Designing a minibinder for an Actinomyces DUF4406 domain-containing protein

Target sequence: MRLYIAGPITGTDDFQAAFSNAAKDLREAGYDVRNPAAISPDAAMEKRRPRDTSWQMWMRVTTAMLATCDGVALLPGWRASRGAMVEADWAEAIGLPVMEIDDWLEERRYA

Starting binder: SERSLRIFEAFFARLPEIARTVPESEQRAAVREALREYLRALGRDPDDVDEADVDALDVFVASLRRQ

Modelled complex:
């Protein structure tokens, strides 16, 4: 089962660590993982307007990545992220499971 | 930074070019090389390329072939 990690990119190197740690935890639990932060240029991307070409390019790439996944793992603070909100809504619209990362880890414990 | 955003934009521009000009059987390898060059330009290790990222970008490139 392949999970896409969605969460805030908030302008520090801490966002890459948060995504990396989440990816590590999910992989250790037996999930396959797609981590968009691994290819993110930096947190300035979240400050771009929807009409900015760089934001459009970023969302096209990450949506393609999401489209290969079976579910979405939400990081803490995801509701403050424009990208994560879109990704969660898109996944729900096509019937994919969308849960916070702790819920995904809890499910594996009972599987 | 504006520099890293310009590096990303240059990388993204390569993807339609690959879809248009590279033979289909060679496109995944071209995507991998483009991603390696991108990571190198950002100051990251190009050998840290994850094949999962290559797969996602190859899917994106494939979607452009139908345009």

All structures and binding effects here are computed predictions that only experiments could confirm.

Variant 1. Glu9Ala + Tyr38Ile edits two binder helices. Glu9, in helix 1, lies against target Ser54 and Met57, while Tyr38, in helix 2, touches target Ile39 and hydrogen-bonds to its backbone. Predicted affinity decreases, and the starting design remains the parent. No reliable pose emerges. Alanine has less reach and isoleucine lacks a hydroxyl, so either could be responsible.

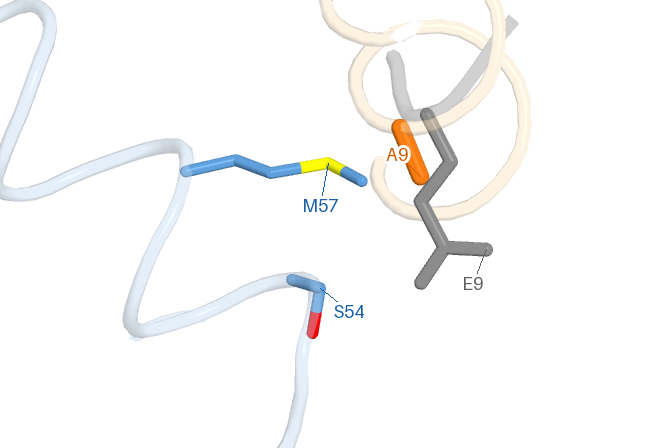
Glu9Ala laid onto the parent's pose near target Ser54 and Met57, with the old side chain gray, the new one orange and target residues blue. Here and below, any dashes link polar atoms that lie close in one sampled model; a bond that most other predictions lack is treated as absent in the text.

Variant 2. Phe8Gln replaces a helix 1 ring nestled among target Pro41, Met45, Met57 and Trp58. The edit is predicted to diminish binding and is dropped. The binder's placement becomes uncertain, probably because a flexible, polar amide suits this hydrophobic patch poorly.

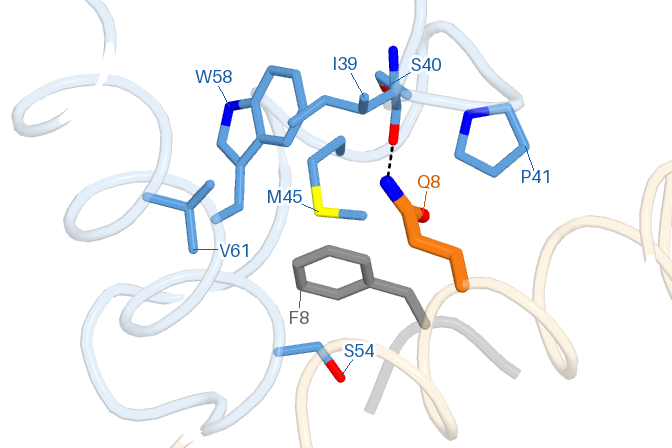
Phe8Gln with target residues including Pro41, Met45 and Trp58.

Variant 3. Ser1Gly trims the binder's first residue, which makes a backbone hydrogen bond to target Asp42. The edit is predicted to be harmless but brings no gain, so the parent stays. Glycine keeps the bond, suggesting that the side chain matters little.

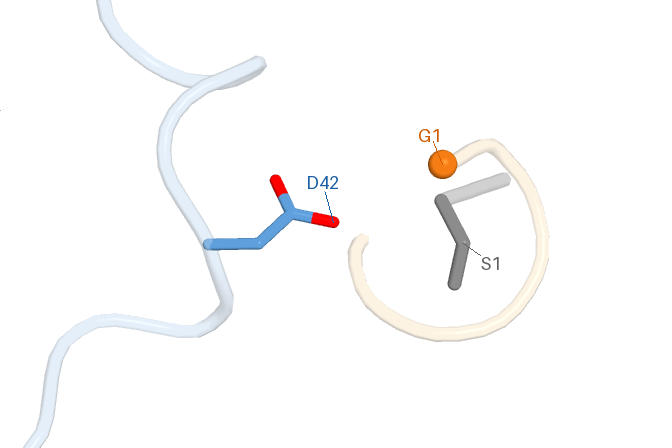
Ser1Gly beside target Asp42.

Variant 4. Ser1Gly + Leu5Val + Phe12Tyr + Leu57Met revisits that residue and changes three hydrophobic ones. In helix 1, Leu5 touches target Pro41, Met45 and Arg48, and Phe12 touches target Met57 and Val61. Leu57, in helix 3, also meets Val61. The modelled interface improves, making this the parent. Val5 gives up Pro41, Tyr12 keeps both partners, and the binder's new Met57 reaches target Ile39 as well as Val61. Binder Arg44 gains a hydrogen bond to the Pro41 backbone. Methionine's reach may help, but no edit can be credited individually.

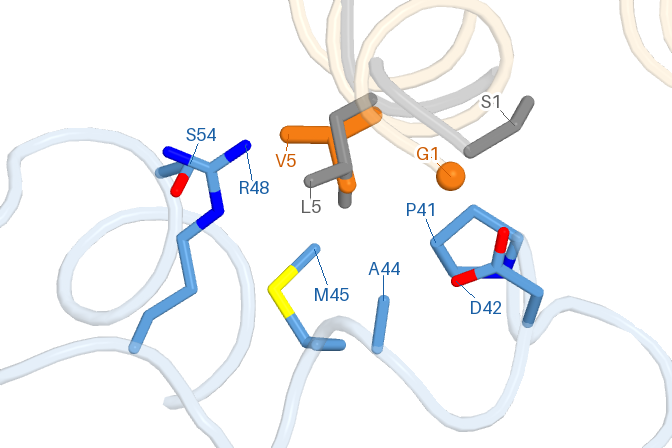
Leu5Val and Ser1Gly with target residues including Pro41, Asp42, Met45 and Arg48.

Variant 5. Ala56Asp alters a small helix 3 residue resting on target Met65. The variant scores far below the parent and is discarded. It has no dependable pose. Pressing a carboxylate against methionine would likely strip away its water with little in return.

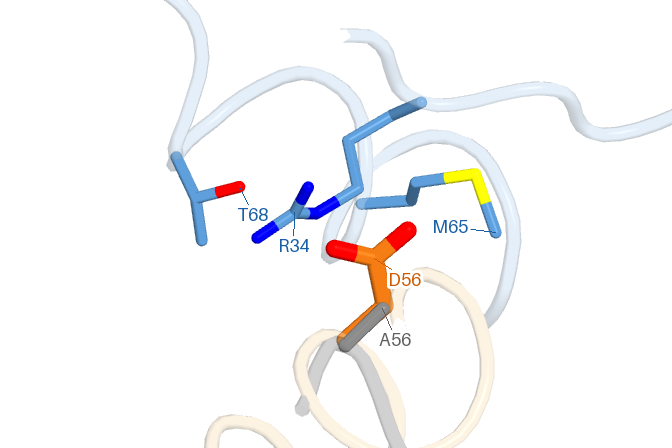
Ala56Asp laid onto the parent's pose near target Arg34, Met65 and Thr68.

Variant 6. Asp50Glu + Phe60Val changes a loop residue that forms a salt bridge with target Arg27 and a helix 3 ring that covers target Arg60 and Ala64. The pair is predicted to be harmful and is not kept. Both new side chains only graze those partners, and binder Leu42 and Arg44 lose their contacts with target Pro41. The weakened charge pairing, the missing ring or both could explain it.

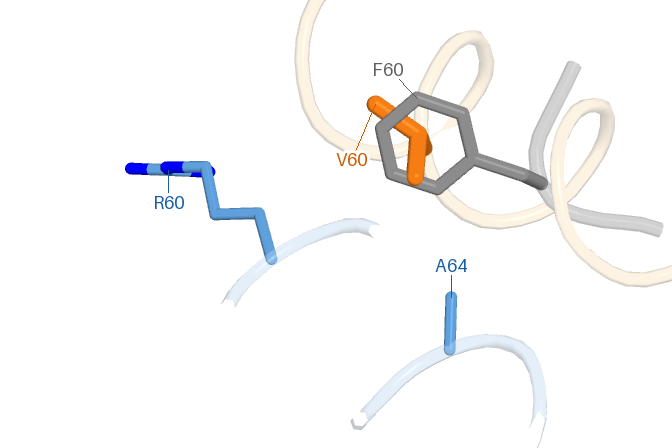
Phe60Val beside target Arg60 and Ala64.

Variant 7. Ser4Arg + Phe8Ile edits neighboring turns of helix 1. Ser4 touches target Pro41 and hydrogen-bonds to Asp42, while Phe8 occupies the hydrophobic patch. Predicted affinity decreases sharply, so the parent stands. No trustworthy pose is found. Arginine may crowd a tight spot, or branched isoleucine may fail to replace a flat ring.

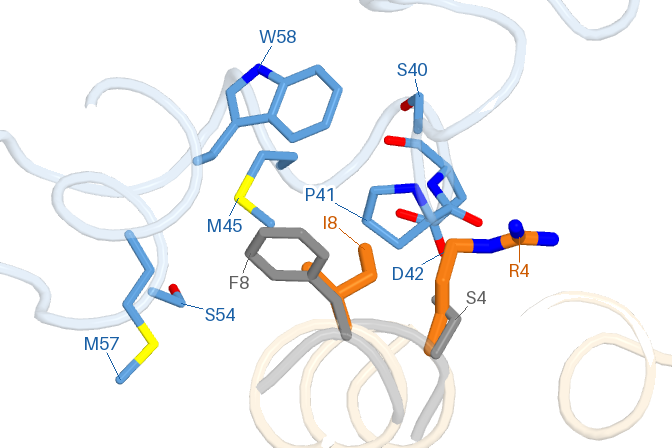
Phe8Ile and Ser4Arg laid onto the parent's pose near target residues including Pro41, Asp42, Met45 and Trp58.

Variant 8. Ala52Gln lengthens a helix 3 residue that sits against target Arg34. The modelled interface deteriorates, and alanine stays. Gln52 makes a hydrogen bond to target Asp32 and a backbone one with Arg34, while binder Asp53 loses touch with target Ile39. The contacts do not clearly explain the result, though new hydrogen bonds may gain little when they merely replace bonds to water.

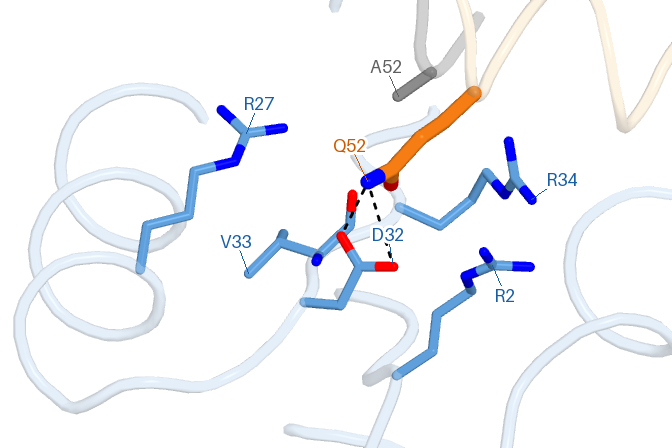
Ala52Gln with target residues including Asp32, Val33 and Arg34.

Variant 9. Phe8Leu + Val59Ile swaps the ring in the hydrophobic patch and enlarges a helix 3 residue touching target Thr68. The combination is predicted to diminish binding greatly and is set aside. Both side chains remain hydrophobic, yet the pose is unresolved. Shape presumably matters at one or both sites.

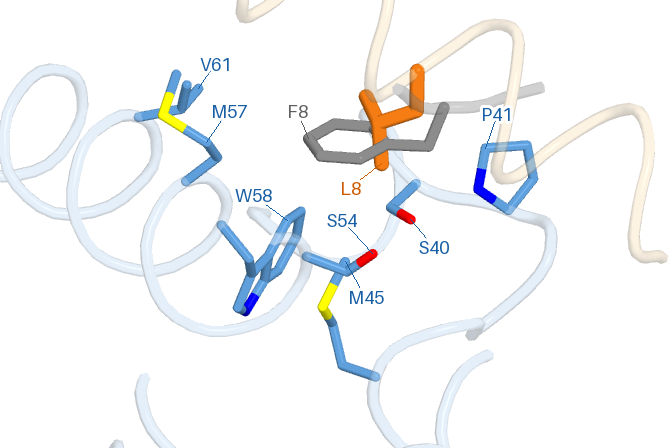
Phe8Leu with target residues including Pro41, Met45, Met57 and Trp58.

Variant 10. Leu39Met changes a helix 2 residue that only brushes target Ala38. The edit is predicted to boost binding and is carried forward. Met39 settles against target Ile39, and binder Ser4 gains packing against target Asp42. The unbranched chain may adapt to this surface more easily than leucine does.

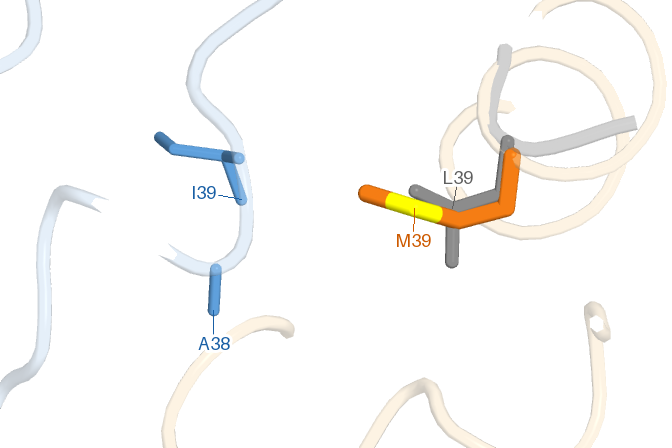
Leu39Met beside target Ala38 and Ile39.

Variant 11. Met39Phe + Asp50Gln replaces that methionine, with its contact to target Ile39, and neutralizes Asp50, which by now hardly reaches target Arg27. The variant scores above the parent and takes its place. Phe39 only skims target Ala38, and Gln50 has no lasting partner. Binder Arg44 trades hydrogen bonds to the backbone of target Ser40 and Pro41 for one to that of Ala38, and Val5 loses target Met45. These contacts offer no clear reason for the gain.

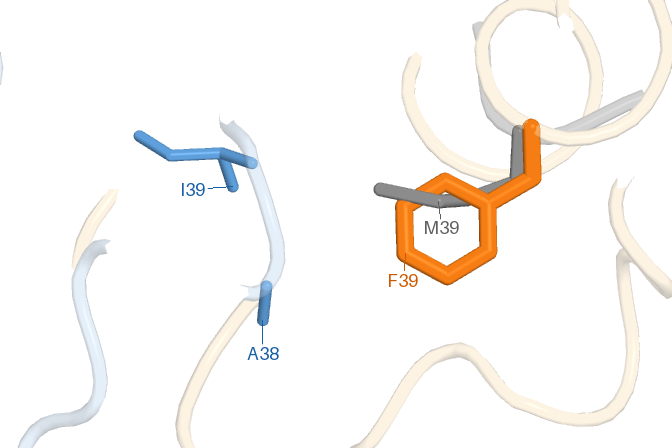
Met39Phe beside target Ala38 and Ile39.

Variant 12. Gly1Ser + Val5Leu + Phe39Leu + Met57Leu restores four starting residues. In the parent, Gly1 bonds to target Asp42, Val5 touches Arg48, Phe39 skims Ala38, and binder Met57 spans target Ile39 and Val61. The modelled interface deteriorates markedly, and the parent is retained. Positions 1 and 39 keep their contacts and Leu5 regains target Pro41, but Leu57 loses Ile39 and scarcely meets Val61. That lost packing is a plausible cause, though it is not isolated here.

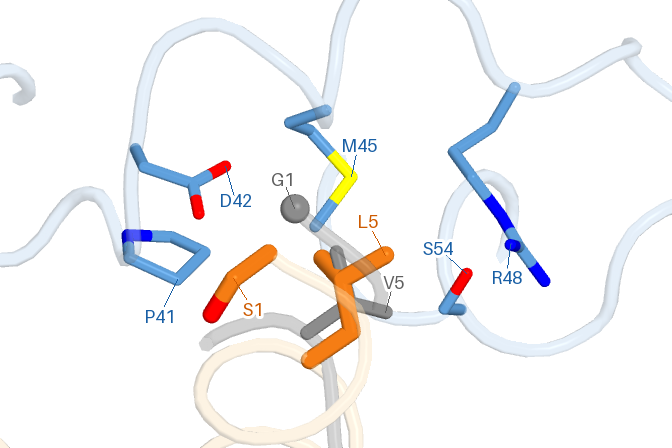
Val5Leu and Gly1Ser with target residues including Pro41, Asp42 and Arg48.

Variant 13. Val59Ala shortens a helix 3 side chain now in only marginal contact with target Thr68. Predicted affinity is essentially unchanged, and valine stays. Ala59 has no stable partner, and binder Phe60 slips off target Arg60. Position 59 seems to contribute little.

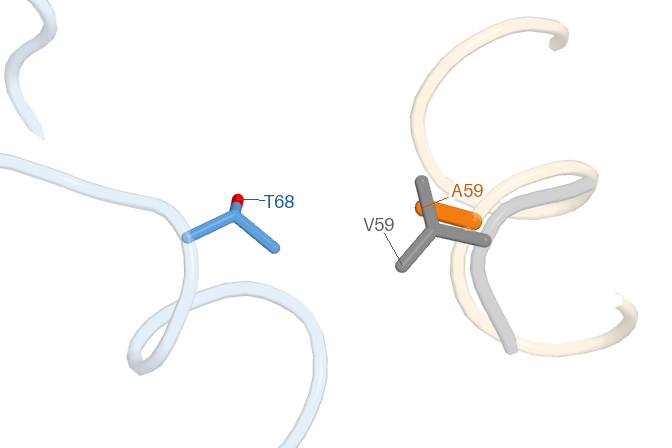
Val59Ala beside target Thr68.

Variant 14. Phe60Val, this time alone, removes the ring lying across target Arg60, Val61 and Ala64. The edit is predicted to be harmful and is not adopted. Val60 makes only glancing contact with Val61 and Ala64, although binder Val59 moves onto target Thr68. Valine is probably too short for this stretch of target helix, which may also account for some of the decline in variant 6.

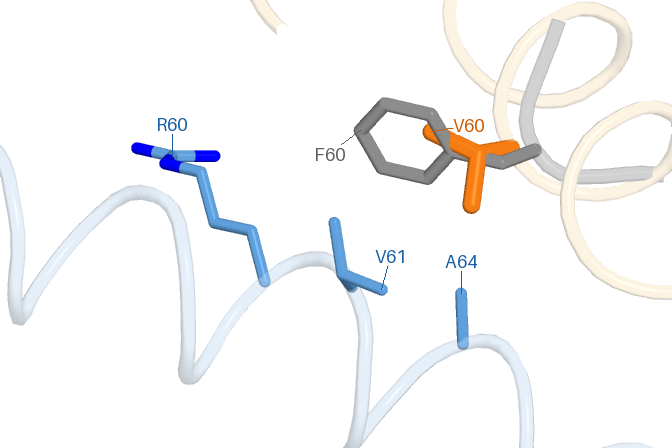
Phe60Val beside target Arg60, Val61 and Ala64.

Variant 15. Pro16Ala changes a helix 1 residue with no persistent target contact. Predicted affinity increases, and the variant becomes the parent. Ala16 has no steady partner either, but binder Val5 recovers target Met45 and Tyr12 adds target Arg60. Proline cannot donate a backbone hydrogen bond, so alanine may steady the helix and position its contact residues better.

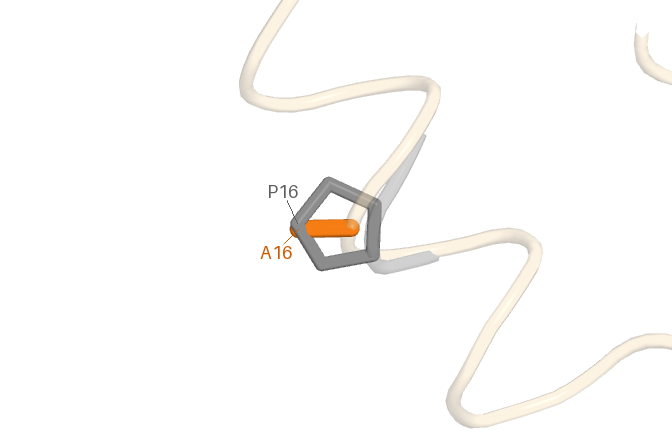
Pro16Ala, with no target residue close enough to be drawn.

Variant 16. Phe8Leu, now by itself, replaces the ring among target Pro41, Met45, Met57 and Trp58. It scores far below the parent and is dropped. Leu8 keeps three of those partners but exchanges Met57 for Ser54. Nearby, binder Val5 loses target Met45 and Arg48, and Glu9 loses Ser54. The ring appears to seat this whole part of helix 1, consistent with the decline in every variant that replaces it.

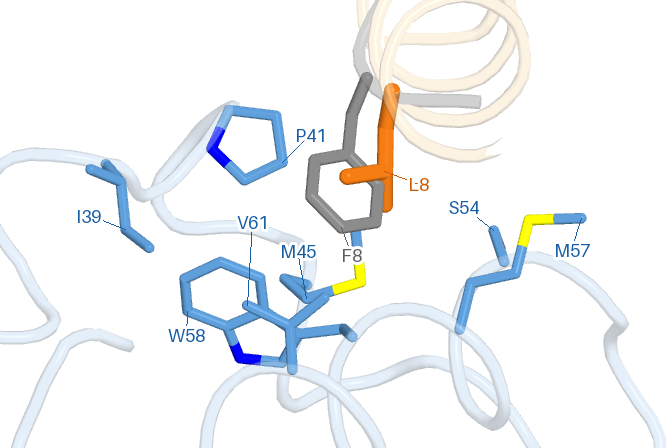
Phe8Leu with target residues including Pro41, Met45, Ser54, Met57 and Trp58.

The best design is variant 15, which carries Ser1Gly + Leu5Val + Phe12Tyr + Pro16Ala + Leu39Phe + Asp50Gln + Leu57Met. It scores far above the start, and its interface is modelled with confidence.

Final binder: GERSVRIFEAFYARLAEIARTVPESEQRAAVREALREYFRALGRDPDDVQEADVDAMDVFVASLRRQ

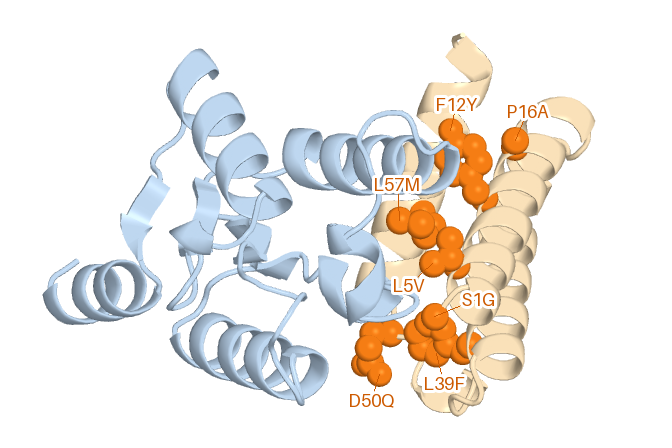
The final complex, with the target pale blue, the binder pale orange and side chains that differ from the start shown as orange spheres.

For this target, the predictions favor aromatic rings at two binder positions: Phe8 against target Pro41, Met45, Met57 and Trp58, and Phe60 across target Arg60, Val61 and Ala64. They also favor small residues at 52 and at 56, which faces target Met65, and alanine over proline at 16. With evidence only from combined edits, they support Val5 by target Met45 and Arg48, Tyr12 on target Met57, Arg60 and Val61, and methionine at 57 bridging target Ile39 and Val61. Position 39 does well with methionine, or with phenylalanine alongside Gln50.

Around this core, binder Tyr38 and Arg44 hydrogen-bond to the target backbone, Glu2 pairs with target Arg48, Ser4 and Leu42 touch target Pro41, and Glu9 lies on target Ser54 and Met57, though none is tested alone. Position 1 tolerates glycine and 59 tolerates alanine. The predictions argue against shrinking either key ring, placing aspartate at 56, or lengthening 52 to glutamine, despite the hydrogen bonds that adds.